User: The target is a bacterial clan AA aspartic protease, with this sequence: MITGTVNPDREATISLPLRGPDEREQEIEAVIDTGFNGFLTLPPAVIMALDLAFIGRGRAILANGSEDLFDIHEATVDWGDQTLSVEAEAADADPLVGTALLYGHDLRIHMVDGGVVTIARLTA

The starting design is a 63-residue minibinder: LIKEQFRRALRALSPGRTRAEFEEGYAEFLRTMGDRDLNPKEQRAFDYLDAQFEKRRRRFERQ

Modelled complex:
């Protein structure tokens, strides 16, 4: 089970351990975003600091109809009791955890300042 | 190394740090990186991290 908190900015957050190719672990605060259908976004500072390997580029159409290109990097994350290799999209914003990581889990958020966030695997 | 200093900054921004640990980390970040000659990518990373430190500092001040 993964736990986190709602921060003073009303964002549901978790502590997410990341590793790059040198296997040094770095924890980051990531915001849960159920409106993001990917795995993870990371700012360039994190990508550079952990030397995350470039694996490709993605393309998105923004709300104004223009095209946005973004780099994709490989990141190794600790997700509950699992270690996963995921695609991290480069973005100049807080790290986001998307529904590709959340899928198959029960997400509970007590949406109050300091409220508990829990993410538990759905098992039958 | 610049990568190591960025890693230290990320640790100071990690969840669960006390205000004292945060302030020490921010001071170290500024001391070690603030006067350094950074290339454009490094400068962008520095600017992002500095903004995150300021955002987190404001979070502490609201409490």
């Amino acid at each position: 089970m993964i736990t986190g908190t709602v921060n003073p900015d009303r964002e549901a957050t978790i502590s997410l351990p990341l590793r790059g190719p040198d296997e040094r672990e770095q924890e980051i605060e990531a915001v849960i975003d159920t409106g993001f259908n990917g795995f993870l976004t990371l700012p360039p500072a994190v990508i550079m600091a952990l030397d995350l390997a470039f694996i490709g580029r993605g393309r998105a159409i923004l709300a104004n109809g223009s095209e946005d290109l973004f780099d994709i990097h490989e990141a190794t994350v600790d997700w509950g009791d699992q270690t996963l290799s995921v695609e991290a999209e480069a973005a100049d914003a807080d790290p986001l955890v998307g529904t590709a990581l959340l899928y198959g889990h029960d997400l509970r958020i007590h949406m109050v300042d300091g409220g508990v966030v829990t993410i538990a695997r759905l098992t039958a | 190394l610049i990568k190591e200093q960025f890693r230290r900054a990320l640790r100071a921004l990690s969840p669960g740090r006390t205000r004292a640990e945060f302030e020490e980390g921010y001071a170290e970040f500024l001391r070690t990186m603030g006067d350094r000659d950074l290339n454009p990518k490094e400068q962008r990373a520095f600017d992002y991290l500095d903004a995150q430190f300021e955002k987190r500092r404001r979070r502490f001040e609201r409490q």

What does the target site look like?

Advisor: It includes a largely nonpolar helix at P44–L50, a strand at Q26–E29, and acidic loops around D9 and D92–P95. All structures and changes in binding here are computed rather than measured.

User: Each design builds on the incumbent, the best so far. The start has no reliable docking position, so the contacts of its loop residue S14 are unknown. Is S14→D affinity-enhancing, affinity-reducing or neutral?

Advisor: Neutral, by prediction. The binder still finds no clear position, and the start remains the incumbent.

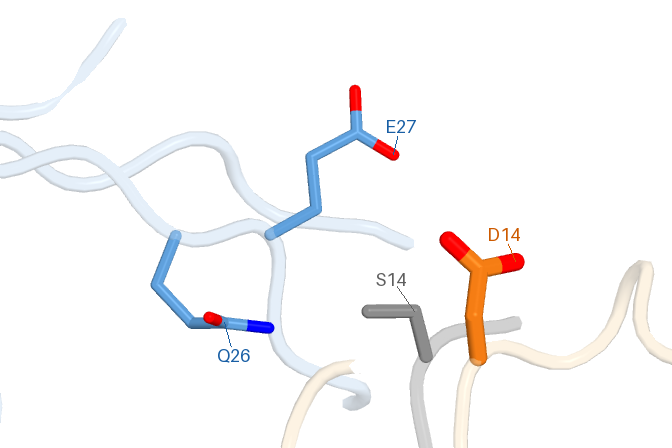
S14→D near target Q26 and E27, with the old side chain gray, the new one orange and target residues blue. Each close-up shows one of several predicted models, with close polar atoms joined by dashes; some don't hold up in repeat predictions, and the text doesn't count them.

User: R59→W changes a helix 3 residue whose contacts are likewise unknown. How does it compare with the incumbent?

Advisor: It probably outperforms it, and is kept. The binder now docks, with W59 lying against target N7, P8 and D9 and hydrogen-bonding to D9. The broad ring may provide an anchor.

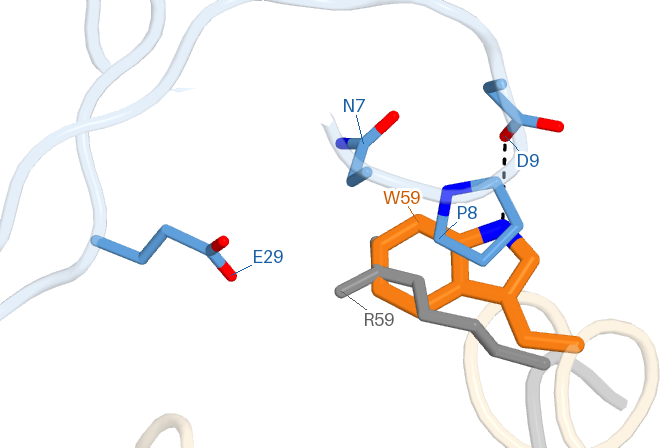
R59→W with target N7, P8, D9 and E29.

User: In helix 1, L10 touches target Q26 and V46; in helix 3, Y48 touches target P43 and A93. Which binds more tightly, L10→K/Y48→V or the incumbent?

Advisor: The incumbent, by a large predicted margin. The design loses its defined placement. Burying a charge or removing an aromatic ring could each explain that.

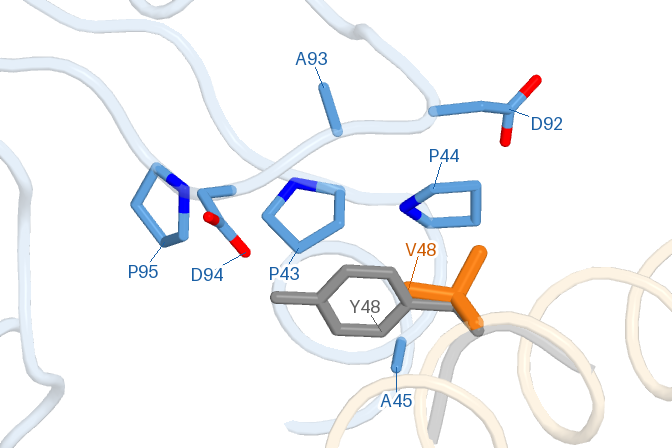
Y48→V overlaid on the earlier pose, with target P43–A45 and D92–P95.

User: Is binding better after Y48→W alone, replacing that tyrosine against target P43 and A93?

Advisor: Better, the prediction says, and it carries forward. W48 meets target P43, A45 and P95 and hydrogen-bonds to the A93 backbone. The indole probably covers this nonpolar patch more fully while offering an NH donor.

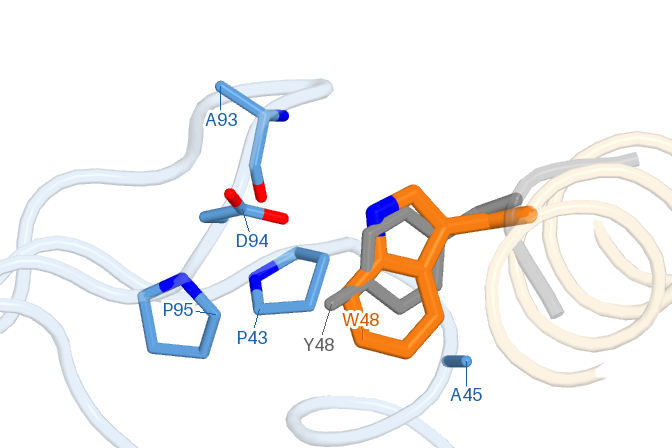
Y48→W with target P43, A45 and A93–P95.

User: F6 in helix 1 rests on target M48 and A49. How would you describe the impact of F6→L?

Advisor: Positive, most likely, so L6 stays. It touches the same residues, leaving the gain unexplained by contacts; perhaps the smaller side chain fits more comfortably.

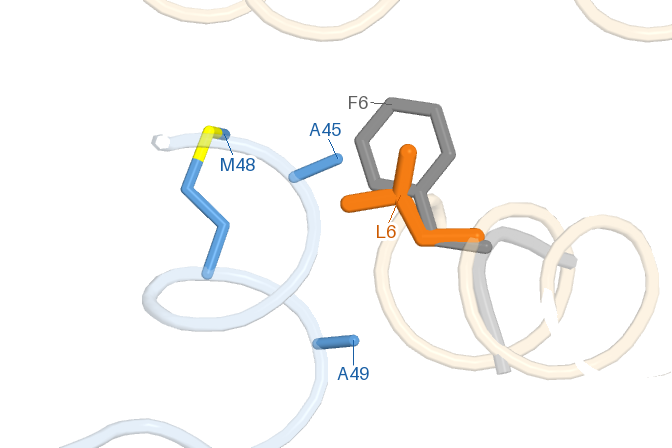
F6→L with target A45, M48 and A49.

User: Terminal L1 makes no lasting contact, and R11 in helix 1 grazes target Q26. How would you classify L1→Q/R11→D?

Advisor: Affinity-enhancing, as modelled, and both mutations are kept. D11 hydrogen-bonds to target Q26, while Q1 stays free. That bond may help, but neither mutation can be credited alone.

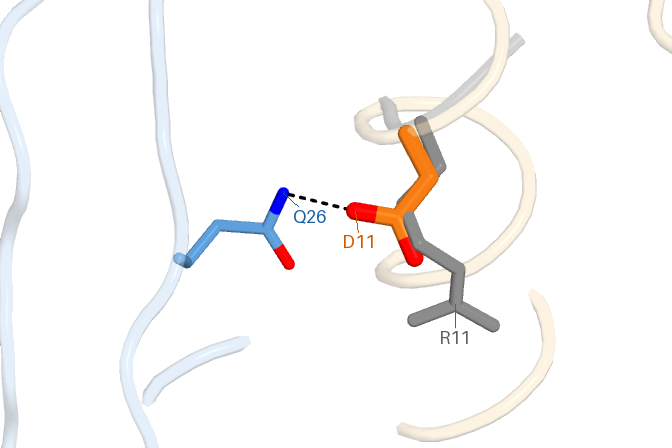
R11→D with target Q26.

User: R7 in helix 1 forms a salt bridge with target D22 and touches L50 and the like-charged R24. Binder D11 bonds to target Q26. Evaluate R7→L/D11→R against the incumbent.

Advisor: It probably matches it, and is not adopted. L7 touches target A49 and R11 only brushes Q26. Binder K3 approaches target R24, and W48 gains contact with target A93. Nonpolar packing may offset the lost polar bonds.

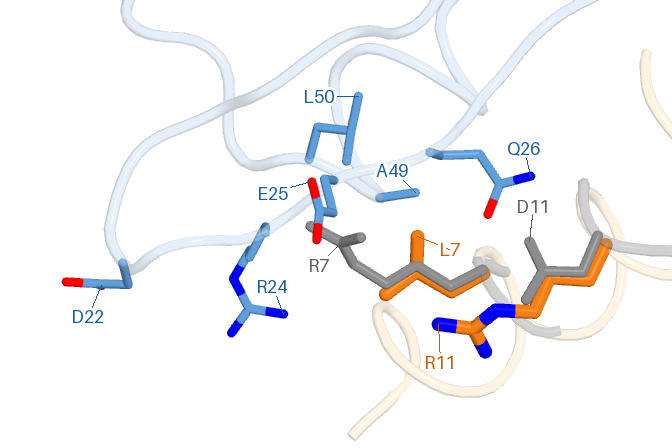
R7→L/D11→R with target D22, R24, Q26, A49 and L50.

User: R44 in helix 3 pairs with target D92. Does R44→E or the incumbent bind more tightly?

Advisor: Neither; they look equivalent in the prediction, so R44 stays. E44 touches target P44 and sits near the like-charged D92. Tolerance of charge reversal suggests the salt bridge contributes little.

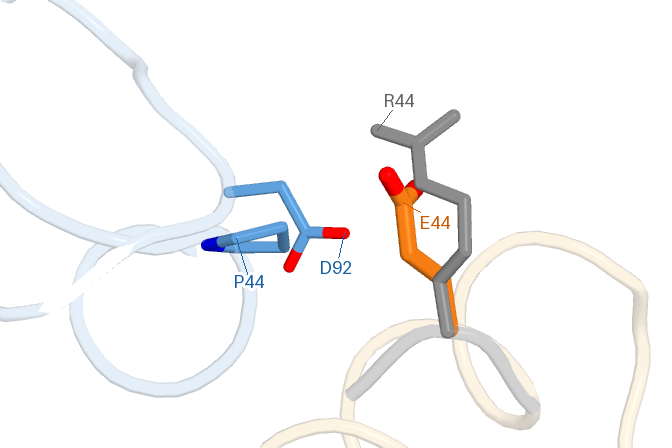
R44→E with target P44 and D92.

User: R56 in helix 3 forms a salt bridge with target E29. Is binding better after R56→K?

Advisor: Not better; it is predicted to be unchanged, and R56 remains. K56 makes no persistent contact, so this bridge also seems dispensable.

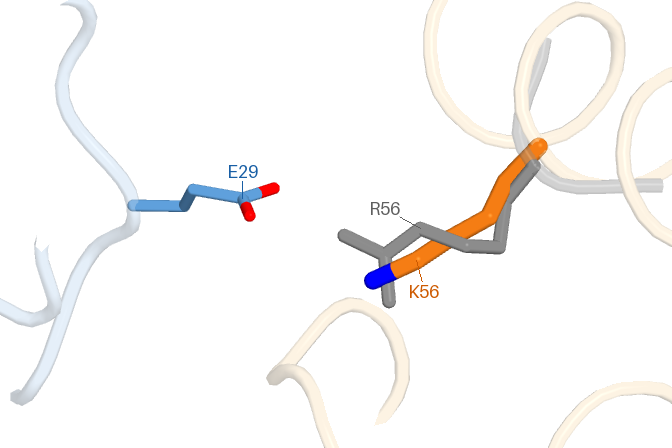
R56→K with target E29.

User: Binder A45, in helix 3, lies against target A45 and M48. What is the impact of A45→Y?

Advisor: Negligible, most likely, and the incumbent stands. Y45 additionally reaches target P44. Binder K3, R44 and W48 gain packing against target M48, D92 and V46 respectively, but binder L49 leaves target A45. The ring seems to rearrange contacts without improving the fit.

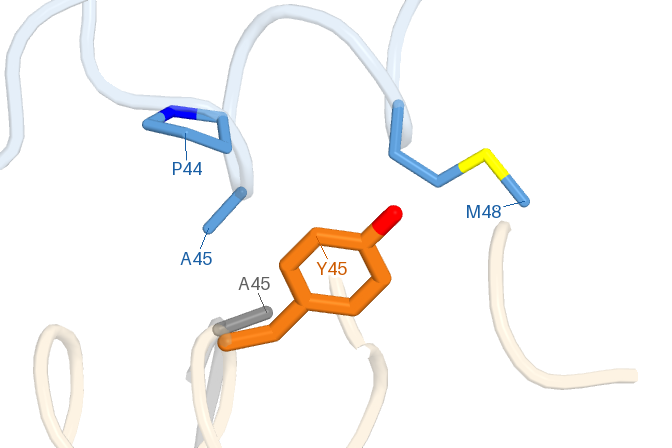
Binder A45→Y with target P44, A45 and M48.

User: Classify L10→R, which replaces the leucine against target Q26 and V46.

Advisor: Strongly affinity-reducing, by prediction, and it is dropped. No dependable binding position remains. A long, charged side chain probably cannot settle where leucine meets the target's nonpolar V46.

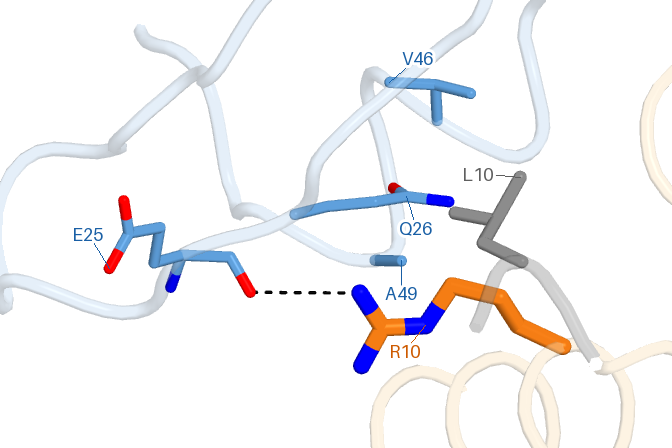
L10→R with target E25, Q26, V46 and A49.

User: K3 in helix 1 lies against target D51 in a salt bridge, and W59 covers target N7–D9. How does K3→L/W59→R compare with the incumbent?

Advisor: It probably underperforms, and is set aside. L3 skims target M48 and A49. R59 touches target N7 and P8 and forms salt bridges with D9, E11 and E29. Binder P15 reaches target S15, and the L10 backbone replaces binder D11 in bonding to target Q26. Given the earlier gain from W59 alone, losing its ring is the likelier cause, despite the new bridges.

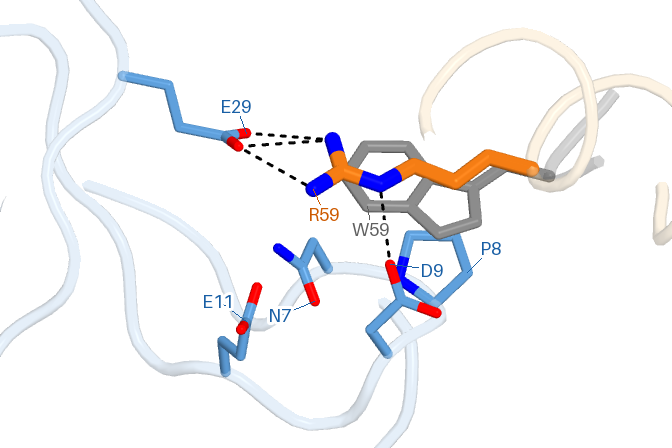
W59→R with target N7, P8, D9, E11 and E29.

User: K3 pairs with target D51, while R7 contacts target D22, R24 and L50. Which binds more tightly, K3→E/R7→L or the incumbent?

Advisor: Neither, as computed, so the incumbent holds. E3 touches target R24 and A49, and L7 also meets A49. Binder E4 loses its bridge to target R24, and D11 its bond to target Q26. These polar links appear replaceable.

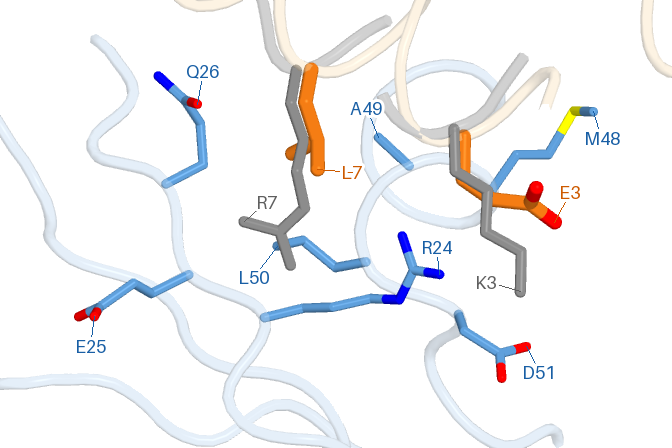
K3→E/R7→L with target R24–Q26 and M48–D51.

User: L10 rests on target Q26 and V46, and Q52 in helix 3 hydrogen-bonds to target D94. Is binding better after L10→S/Q52→V?

Advisor: No, it is predicted to be far worse, and neither is kept. S10 touches and hydrogen-bonds to target Q26 but loses V46, while V52 has no stable partner. Binder R7 stops packing against target R24, D11 loses its Q26 bond, and W48 gains packing with target A93. Losing L10 plausibly hurts again, though Q52→V may contribute.

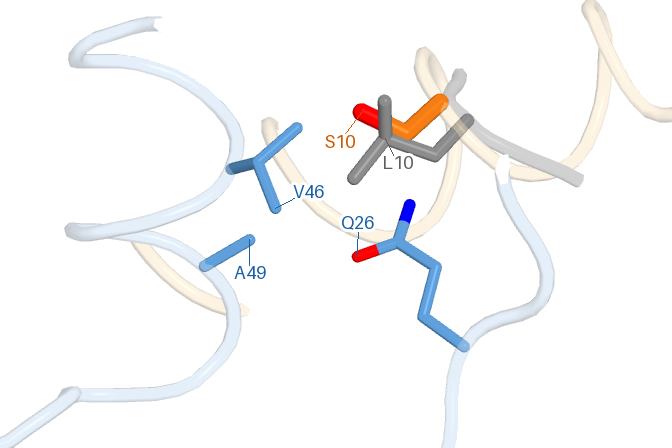
L10→S with target Q26, V46 and A49.

User: How would you classify K3→A, which removes the lysine paired with target D51?

Advisor: Neutral in the prediction, so K3 stays. A3 touches target A49, and binder E4 loses its bridge to target R24. Neither salt bridge seems essential.

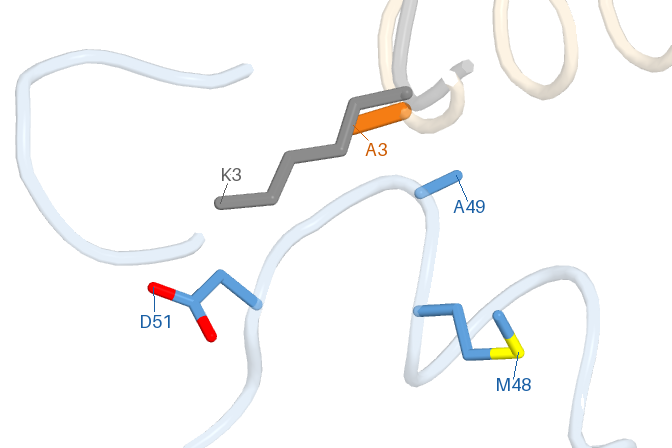
K3→A with target M48, A49 and D51.

User: R62 in helix 3 touches target P8 and forms a salt bridge with D9. Evaluate R62→A.

Advisor: It probably matches the incumbent, which is retained. A62 has no lasting contact; nearby W59 may hold that target loop well enough alone.

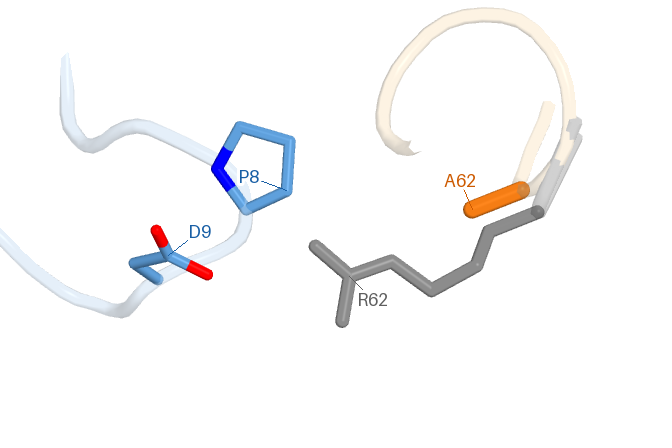
R62→A with target P8 and D9.

User: Loop residue S14 grazes target E27, while D50 in helix 3 has no regular target partner. What is the impact of S14→A/D50→E?

Advisor: Positive, most likely, and both are kept. A14 settles against target E27, and binder P15 gains contact with target S15, E27 and I28. E50 stays off the interface. Closer loop packing is a plausible reason, although neither mutation is tested alone.

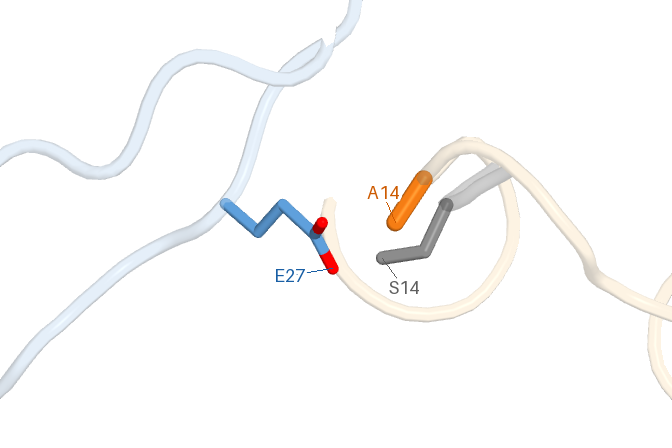
S14→A with target E27.

User: Which design is best overall?

Advisor: The one carrying L1→Q/F6→L/R11→D/S14→A/Y48→W/D50→E/R59→W. It is predicted to bind far better than the start, with a confidently modelled interface.

Its sequence is: QIKEQLRRALDALAPGRTRAEFEEGYAEFLRTMGDRDLNPKEQRAFDWLEAQFEKRRRWFERQ

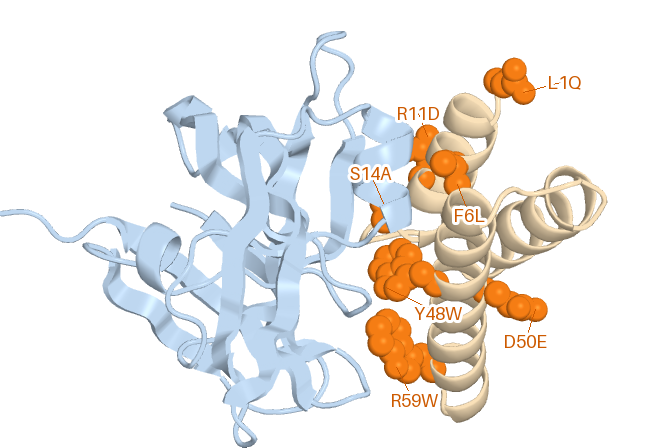
The final complex, with the target pale blue, the binder pale orange and side chains that differ from the start as orange spheres.

User: What does this target want from a binder?

Advisor: The predictions favor well-fitted nonpolar side chains on helices 1 and 3. Tryptophan suits position 59, against target N7–D9, and position 48, against target P43, A45 and P95; each combines broad packing with a hydrogen bond. Leucine suits position 10, against target Q26 and V46, and beats phenylalanine at position 6, against target M48 and A49. Alanine at 14 and aspartate at 11 may help, though each arrives with another mutation.

Avoid charged or small polar residues at position 10: every design carrying one fares far worse, although only arginine is tested alone. Extra bulk at binder position 45 brings no predicted gain. Salt bridges from positions 3, 7, 44, 56 and 62 appear negotiable, so despite the site's many acidic residues, the predictions give no reason to trade a packed ring for a positive charge.